Target, a DUF4286 domain-containing protein from Actinomycetes: MTRKALLLVHSNAVDGQDDDFNSWYDQVHIPQLLERVPGVVRASRYEASPDRRPLPERYLAVYEIEADDPAAVVKAINKAAAGGELDMSPAMDVSRPPVMALYEPLGGR

Starting design, an 86-residue minibinder: MDLEEFADRLADKLREKGQEEYALLANLFKSAYGDSEEKEEINEKGEENLQYLVDLLKEFLEEAGIKEDSEKFQKLISAAEEVISE

The two are predicted to dock like this:
């Protein structure tokens, strides 16, 4: 049975490389995810508001997932990145690695 | 040793060796198994047998299409074996 979920990925750019990070994320990373990882159906990106920023990560990607097993989609994303099916960028700050959080609809939807 | 500690030590070991590019793979490995149900089972098995964590990393790399004879695979596994020996 197909389930819906949101995957929130919090991340940072290497200091001084935000333009490269955002360009890669929007023009390469998200299109590859949408094309190559089954179950990732939409993506949108956000920057933490300077007025209310309790988390250390400046950037947020929100992925809508539709799959029988949303956790398996997250595993598939990480495997695809590891194996080179997703082109990764040196502008992503791996010393403060991305934080992934998976959310399901309240009420079972 | 739990999965998170193993992966963090692995990343640190790789950075100490000047292999920052491979430290990303340790983080991807950790993220791949972040499901709460799967992670509990992994942590129990890793506490019983540290080699289980190295074997799980091997499975992750193989499933990602990283060949056993590649530099990437060999350096990650070598560092992982050092981590569980400490």
């Amino acid at each position: 049975m197909t389930r819906k979920a949101l995957l929130l990925v919090h991340s940072n750019a290497v200091d001084g490389q935000d333009d490269d990070f955002n360009s890669w994320y929007d023009q390469v990373h998200i299109p590859q995810l949408l094309e190559r990882v089954p179950g990732v159906v939409r993506a949108s990106r956000y920057e933490a508001s300077p007025d209310r920023r309790p988390l250390p990560e400046r950037y947020l990607a929100v992925y809508e997932i539709e799959a029988d097993d949303p956790a398996a989609v997250v595993k598939a994303i990480n495997k695809a990145a590891a194996g080179g099916e997703l082109d990764m960028s040196p502008a992503m700050d791996v010393s403060r690695p991305p934080v992934m959080a998976l959310y399901e609809p309240l009420g079972g939807r | 040793m739990d999965l998170e500690e193993f992966a963090d030590r692995l990343a640190d070991k790789l950075r100490e060796k000047g292999q920052e590019e491979y430290a990303l793979l340790a983080n991807l490995f950790k993220s791949a198994y972040g499901d709460s149900e799967e992670k509990e089972e992994i942590n129990e098995k890793g506490e019983e047998n540290l080699q289980y964590l190295v074997d799980l990393l091997k499975e992750f790399l193989e499933e990602a299409g990283i060949k056993e004879d590649s530099e990437k695979f060999q350096k990650l596994i070598s560092a992982a074996e050092e981590v569980i020996s400490e």

The binder's second and fourth helices lay against a target helix carrying Ala71, Lys75, Asn78, Lys79, Ala81 and Ala82. Its first and second helices also reached the target's loop residues Met88, Val94 and Pro97. All structures and effects described here were predicted by computation at the interface, and none was measured.

The mutations L25N, L28V and A64S sharply compromised predicted affinity relative to the starting design, the first incumbent. The binder's Leu25, Leu28 and Ala64 had all rested on target Ala82, with Leu28 also covering Asn78 and Ala81. The mutant could not be placed reliably, but shorter or more polar side chains may have stripped this patch of its nonpolar cover.

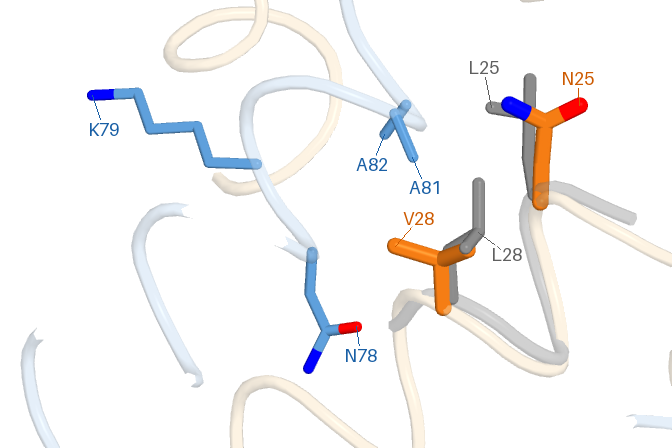
L28V and L25N near target Asn78, Lys79, Ala81 and Ala82, with old side chains gray, new ones orange and target residues blue. Dashes in these pictures mark polar contacts in a single prediction; only those that persist from model to model count as bonds in the text.

With D35N and A64V, modelled affinity was greatly lowered. The binder's Asp35, in a loop, had touched target Ala71, while Ala64 in the fourth helix sat against Lys79 and Ala82. A branched valine may have crowded that helix-to-helix contact, though no dependable complex emerged to show it.

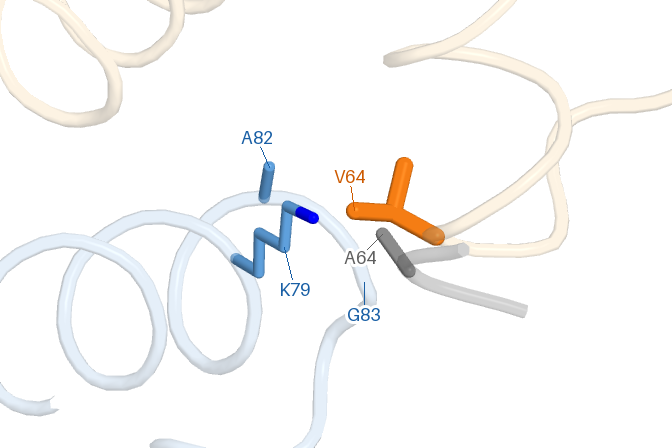
A64V beside target Lys79, Ala82 and Gly83.

The mutant carrying A32V and D35K was predicted to bind far worse, and its position was uncertain. The binder's Ala32 had fitted against target Lys75 and Asn78. Extra bulk there, or a new positive charge near the target's lysines, could have been responsible.

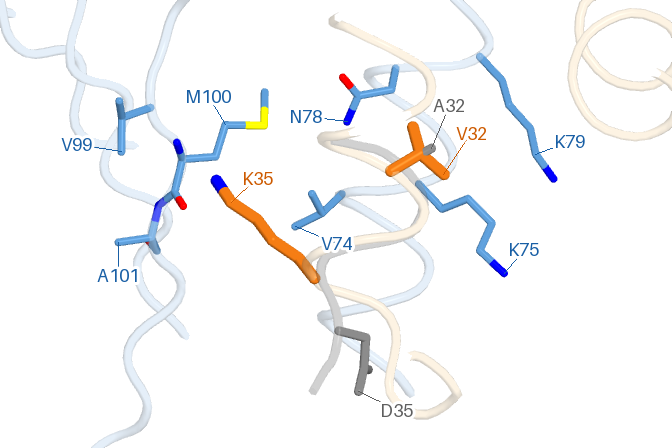
A32V and D35K overlaid on the incumbent's pose, near target Val74, Lys75, Asn78 and Met100.

L28V with E63K weakened predicted affinity severely, leaving no trustworthy placement. The binder's Glu63 had formed a salt bridge with target Lys79, so a lysine would be expected to turn attraction into repulsion. Valine may also have lacked the reach of Leu28 toward target Asn78 and Ala81.

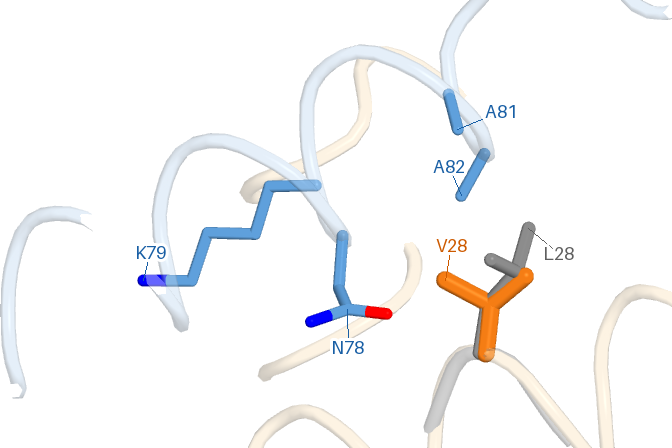
L28V overlaid on the incumbent's pose, near target Asn78, Lys79, Ala81 and Ala82.

R15M, A32L and F60H made computed binding much weaker. The binder's Arg15 had hydrogen-bonded to the backbone of target Val94, which a methionine side chain cannot do. Phe60 had spread over target Asn78, Lys79 and Ala82, and Ala32 over Lys75 and Asn78. With the arrangement unresolved, no single swap could be blamed.

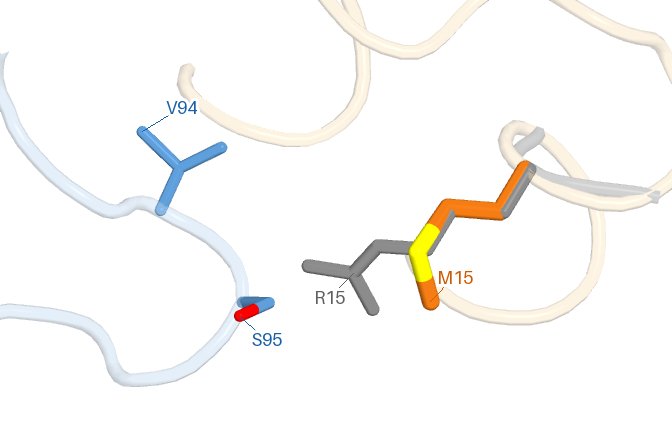
R15M overlaid on the incumbent's pose, near target Val94 and Ser95.

The mutations N27Q and E63D compromised predicted affinity, though less drastically. Both kept the chemistry and changed the length: the binder's Asn27, against target Pro97, grew by a carbon, and Glu63 lost one. Aspartate may have fallen short of target Lys79, but the modelled complex was too uncertain to tell.

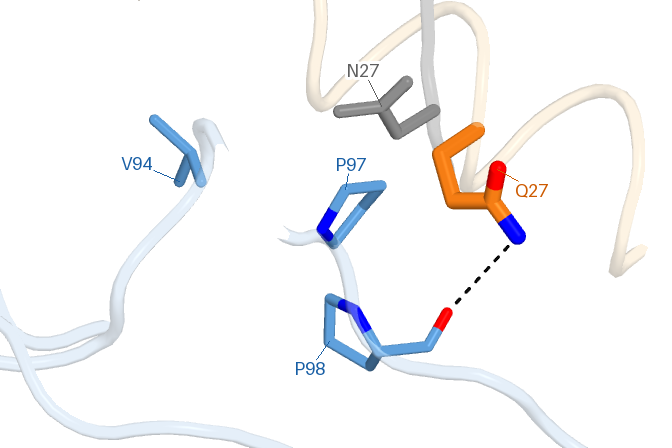
N27Q beside target Val94, Pro97 and Pro98.

With F60W, E63R and A64S, expected affinity was lowered a great deal. All three replaced binder residues had leaned on target Lys79. A larger ring, a reversed charge and an added hydroxyl plausibly disrupted that cluster, and the mutant found no convincing position.

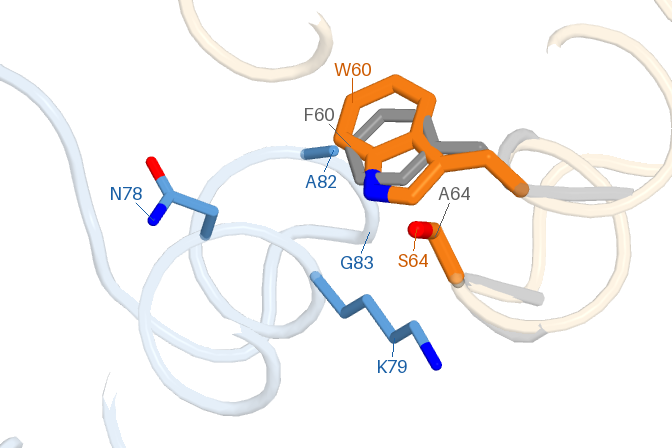
A64S and F60W overlaid on the incumbent's pose, near target Asn78, Lys79, Ala82 and Gly83.

The mutant carrying A23L and L28M was predicted to bind far better and became the incumbent. The binder's Met28 kept leucine's contacts with target Asn78, Ala81 and Ala82 and added Met88, probably because its unbranched chain reached farther. Leu23 only grazed target Val94, where alanine had made no lasting contact. The binder's Asn27 gained a hydrogen bond to the backbone of target Pro98, while Arg15 and Glu20 lost their hold on Val94. The two swaps' contributions were not separated.

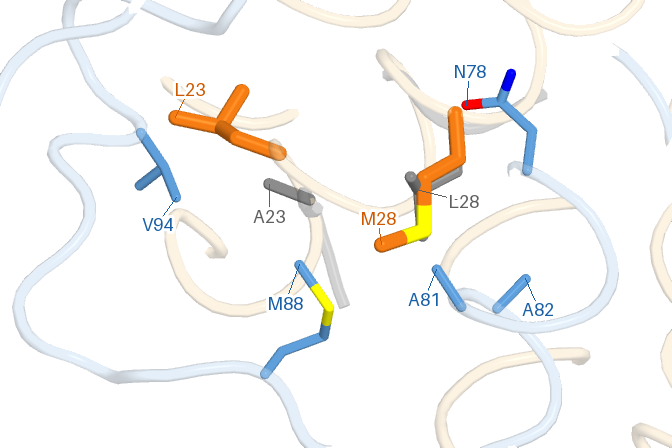
L28M and A23L with target Asn78, Ala81, Ala82, Met88 and Val94.

R15K, K30L and D35F improved predicted affinity, and all three were carried into the new incumbent. Neither Lys15 nor Leu30 of the binder engaged the target steadily. Asp35 had by then been touching target Leu102, whereas Phe35 covered Val74, Met100, Ala101 and Leu102, a nonpolar surface between helix and strand that should suit an aromatic ring. The binder's Glu37 gained a salt bridge to target Arg3, and Glu63 replaced Glu38 as the partner of target Lys75.

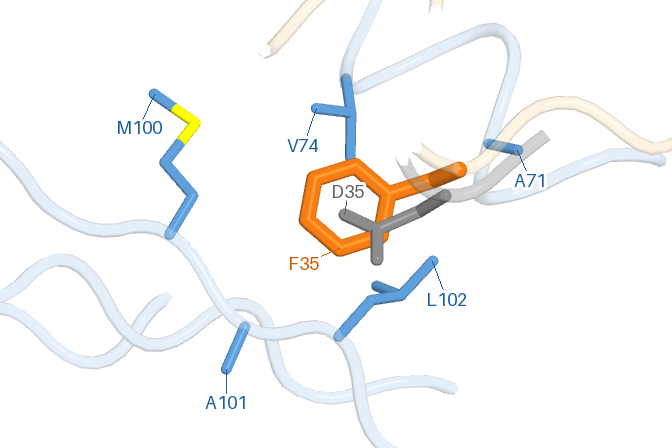
D35F with target Ala71, Val74, Met100, Ala101 and Leu102.

S31K, F35E and I66F made modelled binding much weaker. The binder's Ser31 had brushed target Val74, Asn78 and Met100, and Ile66 had rested on Ala82. The mutant had no reliable placement, but trading Phe35 for a charge, with a lysine nearby, probably suited the nonpolar surface poorly.

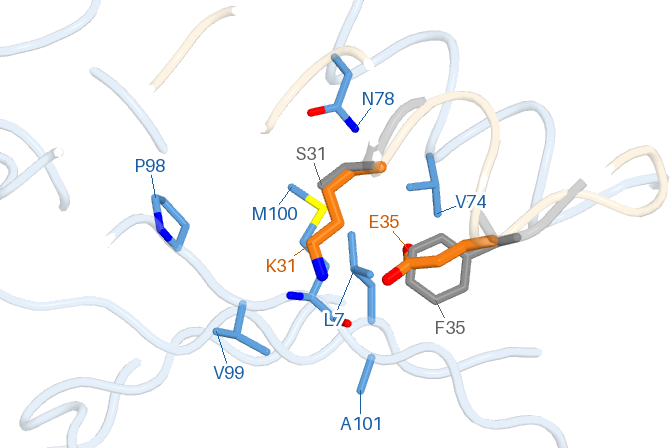
F35E and S31K overlaid on the incumbent's pose, near target Val74, Asn78, Met100 and Ala101.

The mutations L25E, N27A and M28N left predicted affinity about the same, and the incumbent stayed. The binder's Glu25 still met target Ala82, and Ala27 kept Pro97 but lost the hydrogen bond to Pro98. Asn28 gave up target Ala81 and Met88 while hydrogen-bonding to Asn78, and the binder's Lys72 bonded to the backbone of Ala82. The binder's Leu24 left target Met92, and Glu37 lost both its bridge to Arg3 and its unfavorable closeness to Asp69. Gains and losses may have cancelled.

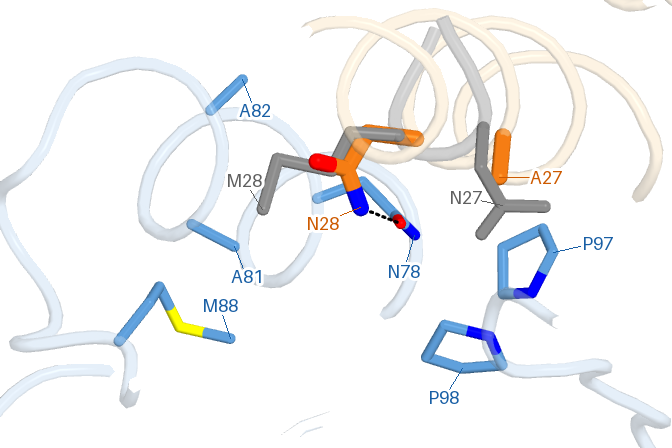
M28N and N27A with target Asn78, Ala81, Ala82, Met88, Pro97 and Pro98.

With S31G, Y33E and A64Q, computed affinity was greatly lowered. The binder's Glu33 formed a salt bridge with target Lys75, where tyrosine had packed. Gln64 retained Lys79 and Ala82, and Gly31 made only glancing contact. However, the binder's Met28 and Phe60 both left target Asn78, and Glu37 left Arg3. A bulkier residue at 64 may have pushed the helices apart, and glycine may have loosened the second helix.

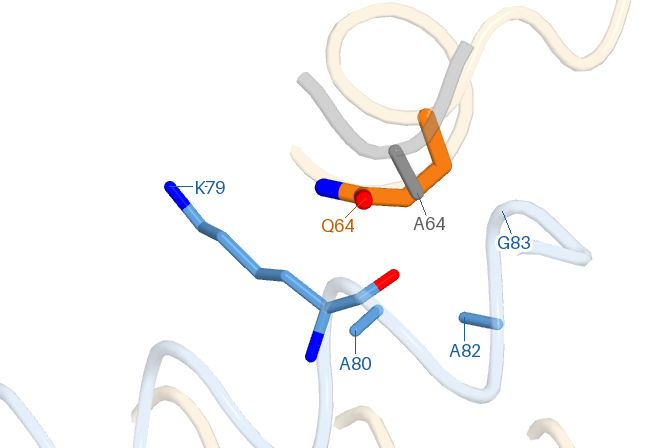
A64Q beside target Lys79, Ala80, Ala82 and Gly83.

The mutant carrying N27Q, A32L and E63K was predicted to bind far worse, with no credible fit. The binder's Glu63 had been bridging target Lys75 and Lys79, so lysine there likely faced repulsion from both. Leucine may have crowded Lys75 where Ala32 fitted, and glutamine may have misplaced Asn27's bond to target Pro98.

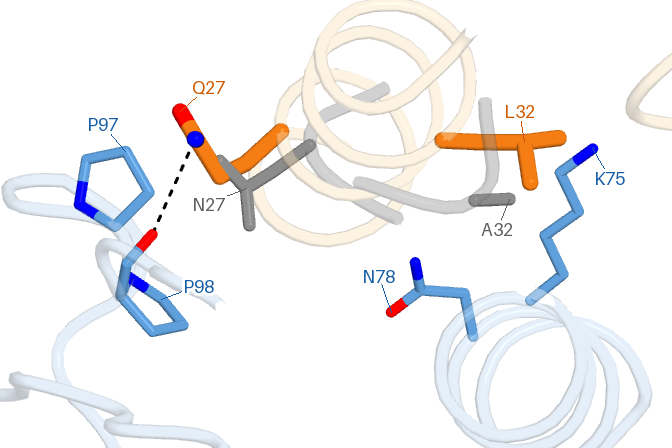
N27Q and A32L near target Lys75, Asn78, Pro97 and Pro98.

M28F, S31V and E63R weakened predicted affinity severely, and the binding geometry was doubtful. Arginine again put a positive charge opposite target Lys75 and Lys79. A rigid ring replacing the binder's Met28 and a branched side chain replacing Ser31 may also have fitted badly around target Asn78.

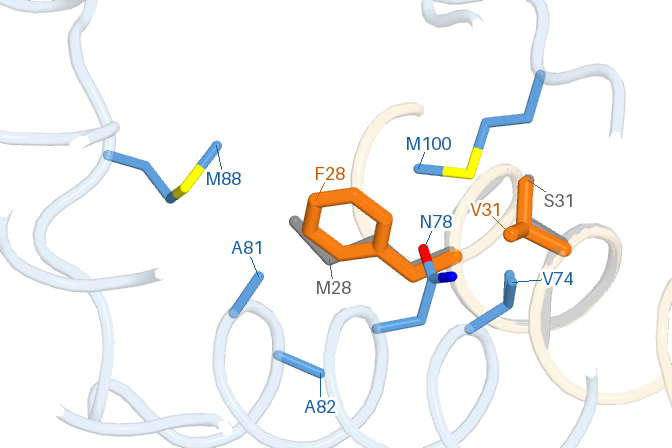
M28F and S31V overlaid on the incumbent's pose, near target Val74, Asn78, Ala81, Ala82, Met88 and Met100.

Y33F and F35S made expected binding weaker. The binder's Phe33 lay on target Lys75 as tyrosine had, but Ser35 abandoned Val74, Met100, Ala101 and Leu102 and merely skimmed Ala71, the likelier cause. The binder's Leu24 shifted from target Met92 and Pro98 to Met88, and a bridge from Glu38 to target Lys75 returned as that from Glu37 to Arg3 disappeared.

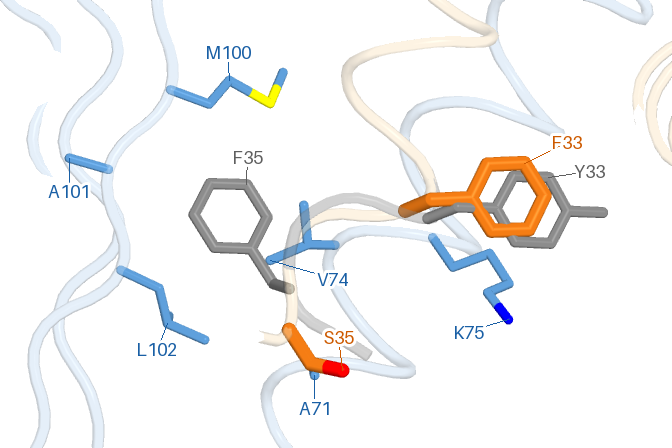
F35S and Y33F with target Ala71, Val74, Lys75, Met100, Ala101 and Leu102.

The mutations E20Y and F35M compromised predicted affinity. The binder's Tyr20, like glutamate, hardly reached target Val94. Met35 met the same target residues as Phe35, and the binder's Glu37 even moved clear of target Asp69, so the contacts did not explain the loss. A flat ring may simply have filled the surface better.

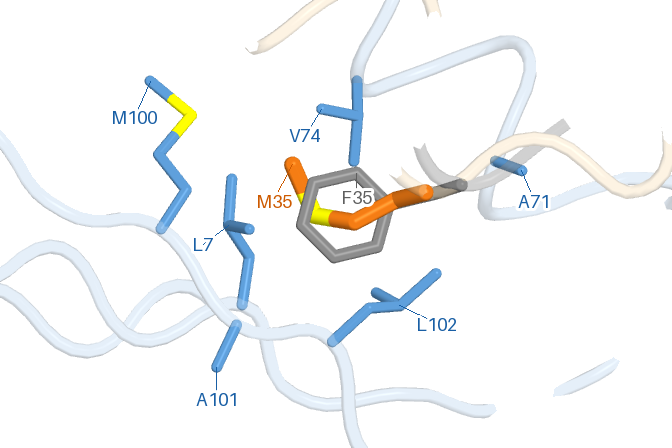
F35M with target Leu7, Ala71, Val74, Met100, Ala101 and Leu102.

The best design carried R15K, A23L, L28M, K30L and D35F. It was predicted to bind far better than the start, with a confidently modelled interface.

Final design: MDLEEFADRLADKLKEKGQEEYLLLANMFLSAYGFSEEKEEINEKGEENLQYLVDLLKEFLEEAGIKEDSEKFQKLISAAEEVISE

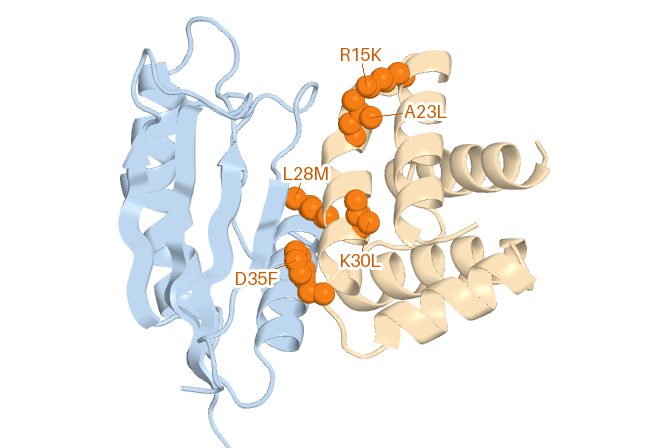
The whole final complex, with the target pale blue, the binder pale orange and side chains differing from the start as orange spheres.

The predictions favored phenylalanine at binder position 35, over target Val74, Met100, Ala101 and Leu102; mutants replacing it with methionine, serine or glutamate all fell behind. At 28 they favored methionine reaching from target Asn78 to Met88, with hydrogen-bonding asparagine tolerated and mutants bearing valine or phenylalanine faring badly. Glutamate at 63 suited target Lys75 and Lys79, and every mutant with a positive charge there lost heavily.

They also favored keeping alanine at binder positions 32 and 64 and a small residue, serine, at 31, close against the target helix. The binder's Phe60 and Tyr33 covered that helix, Leu25 and Ile66 met target Ala82, and Leu24 and Asn27 held the loop from target Met92 to Pro98. Because swaps always came in combination, these preferences remained inferences, but the changes to avoid were bulk at 32 or 64, a basic residue at 63 and loss of the ring at 35.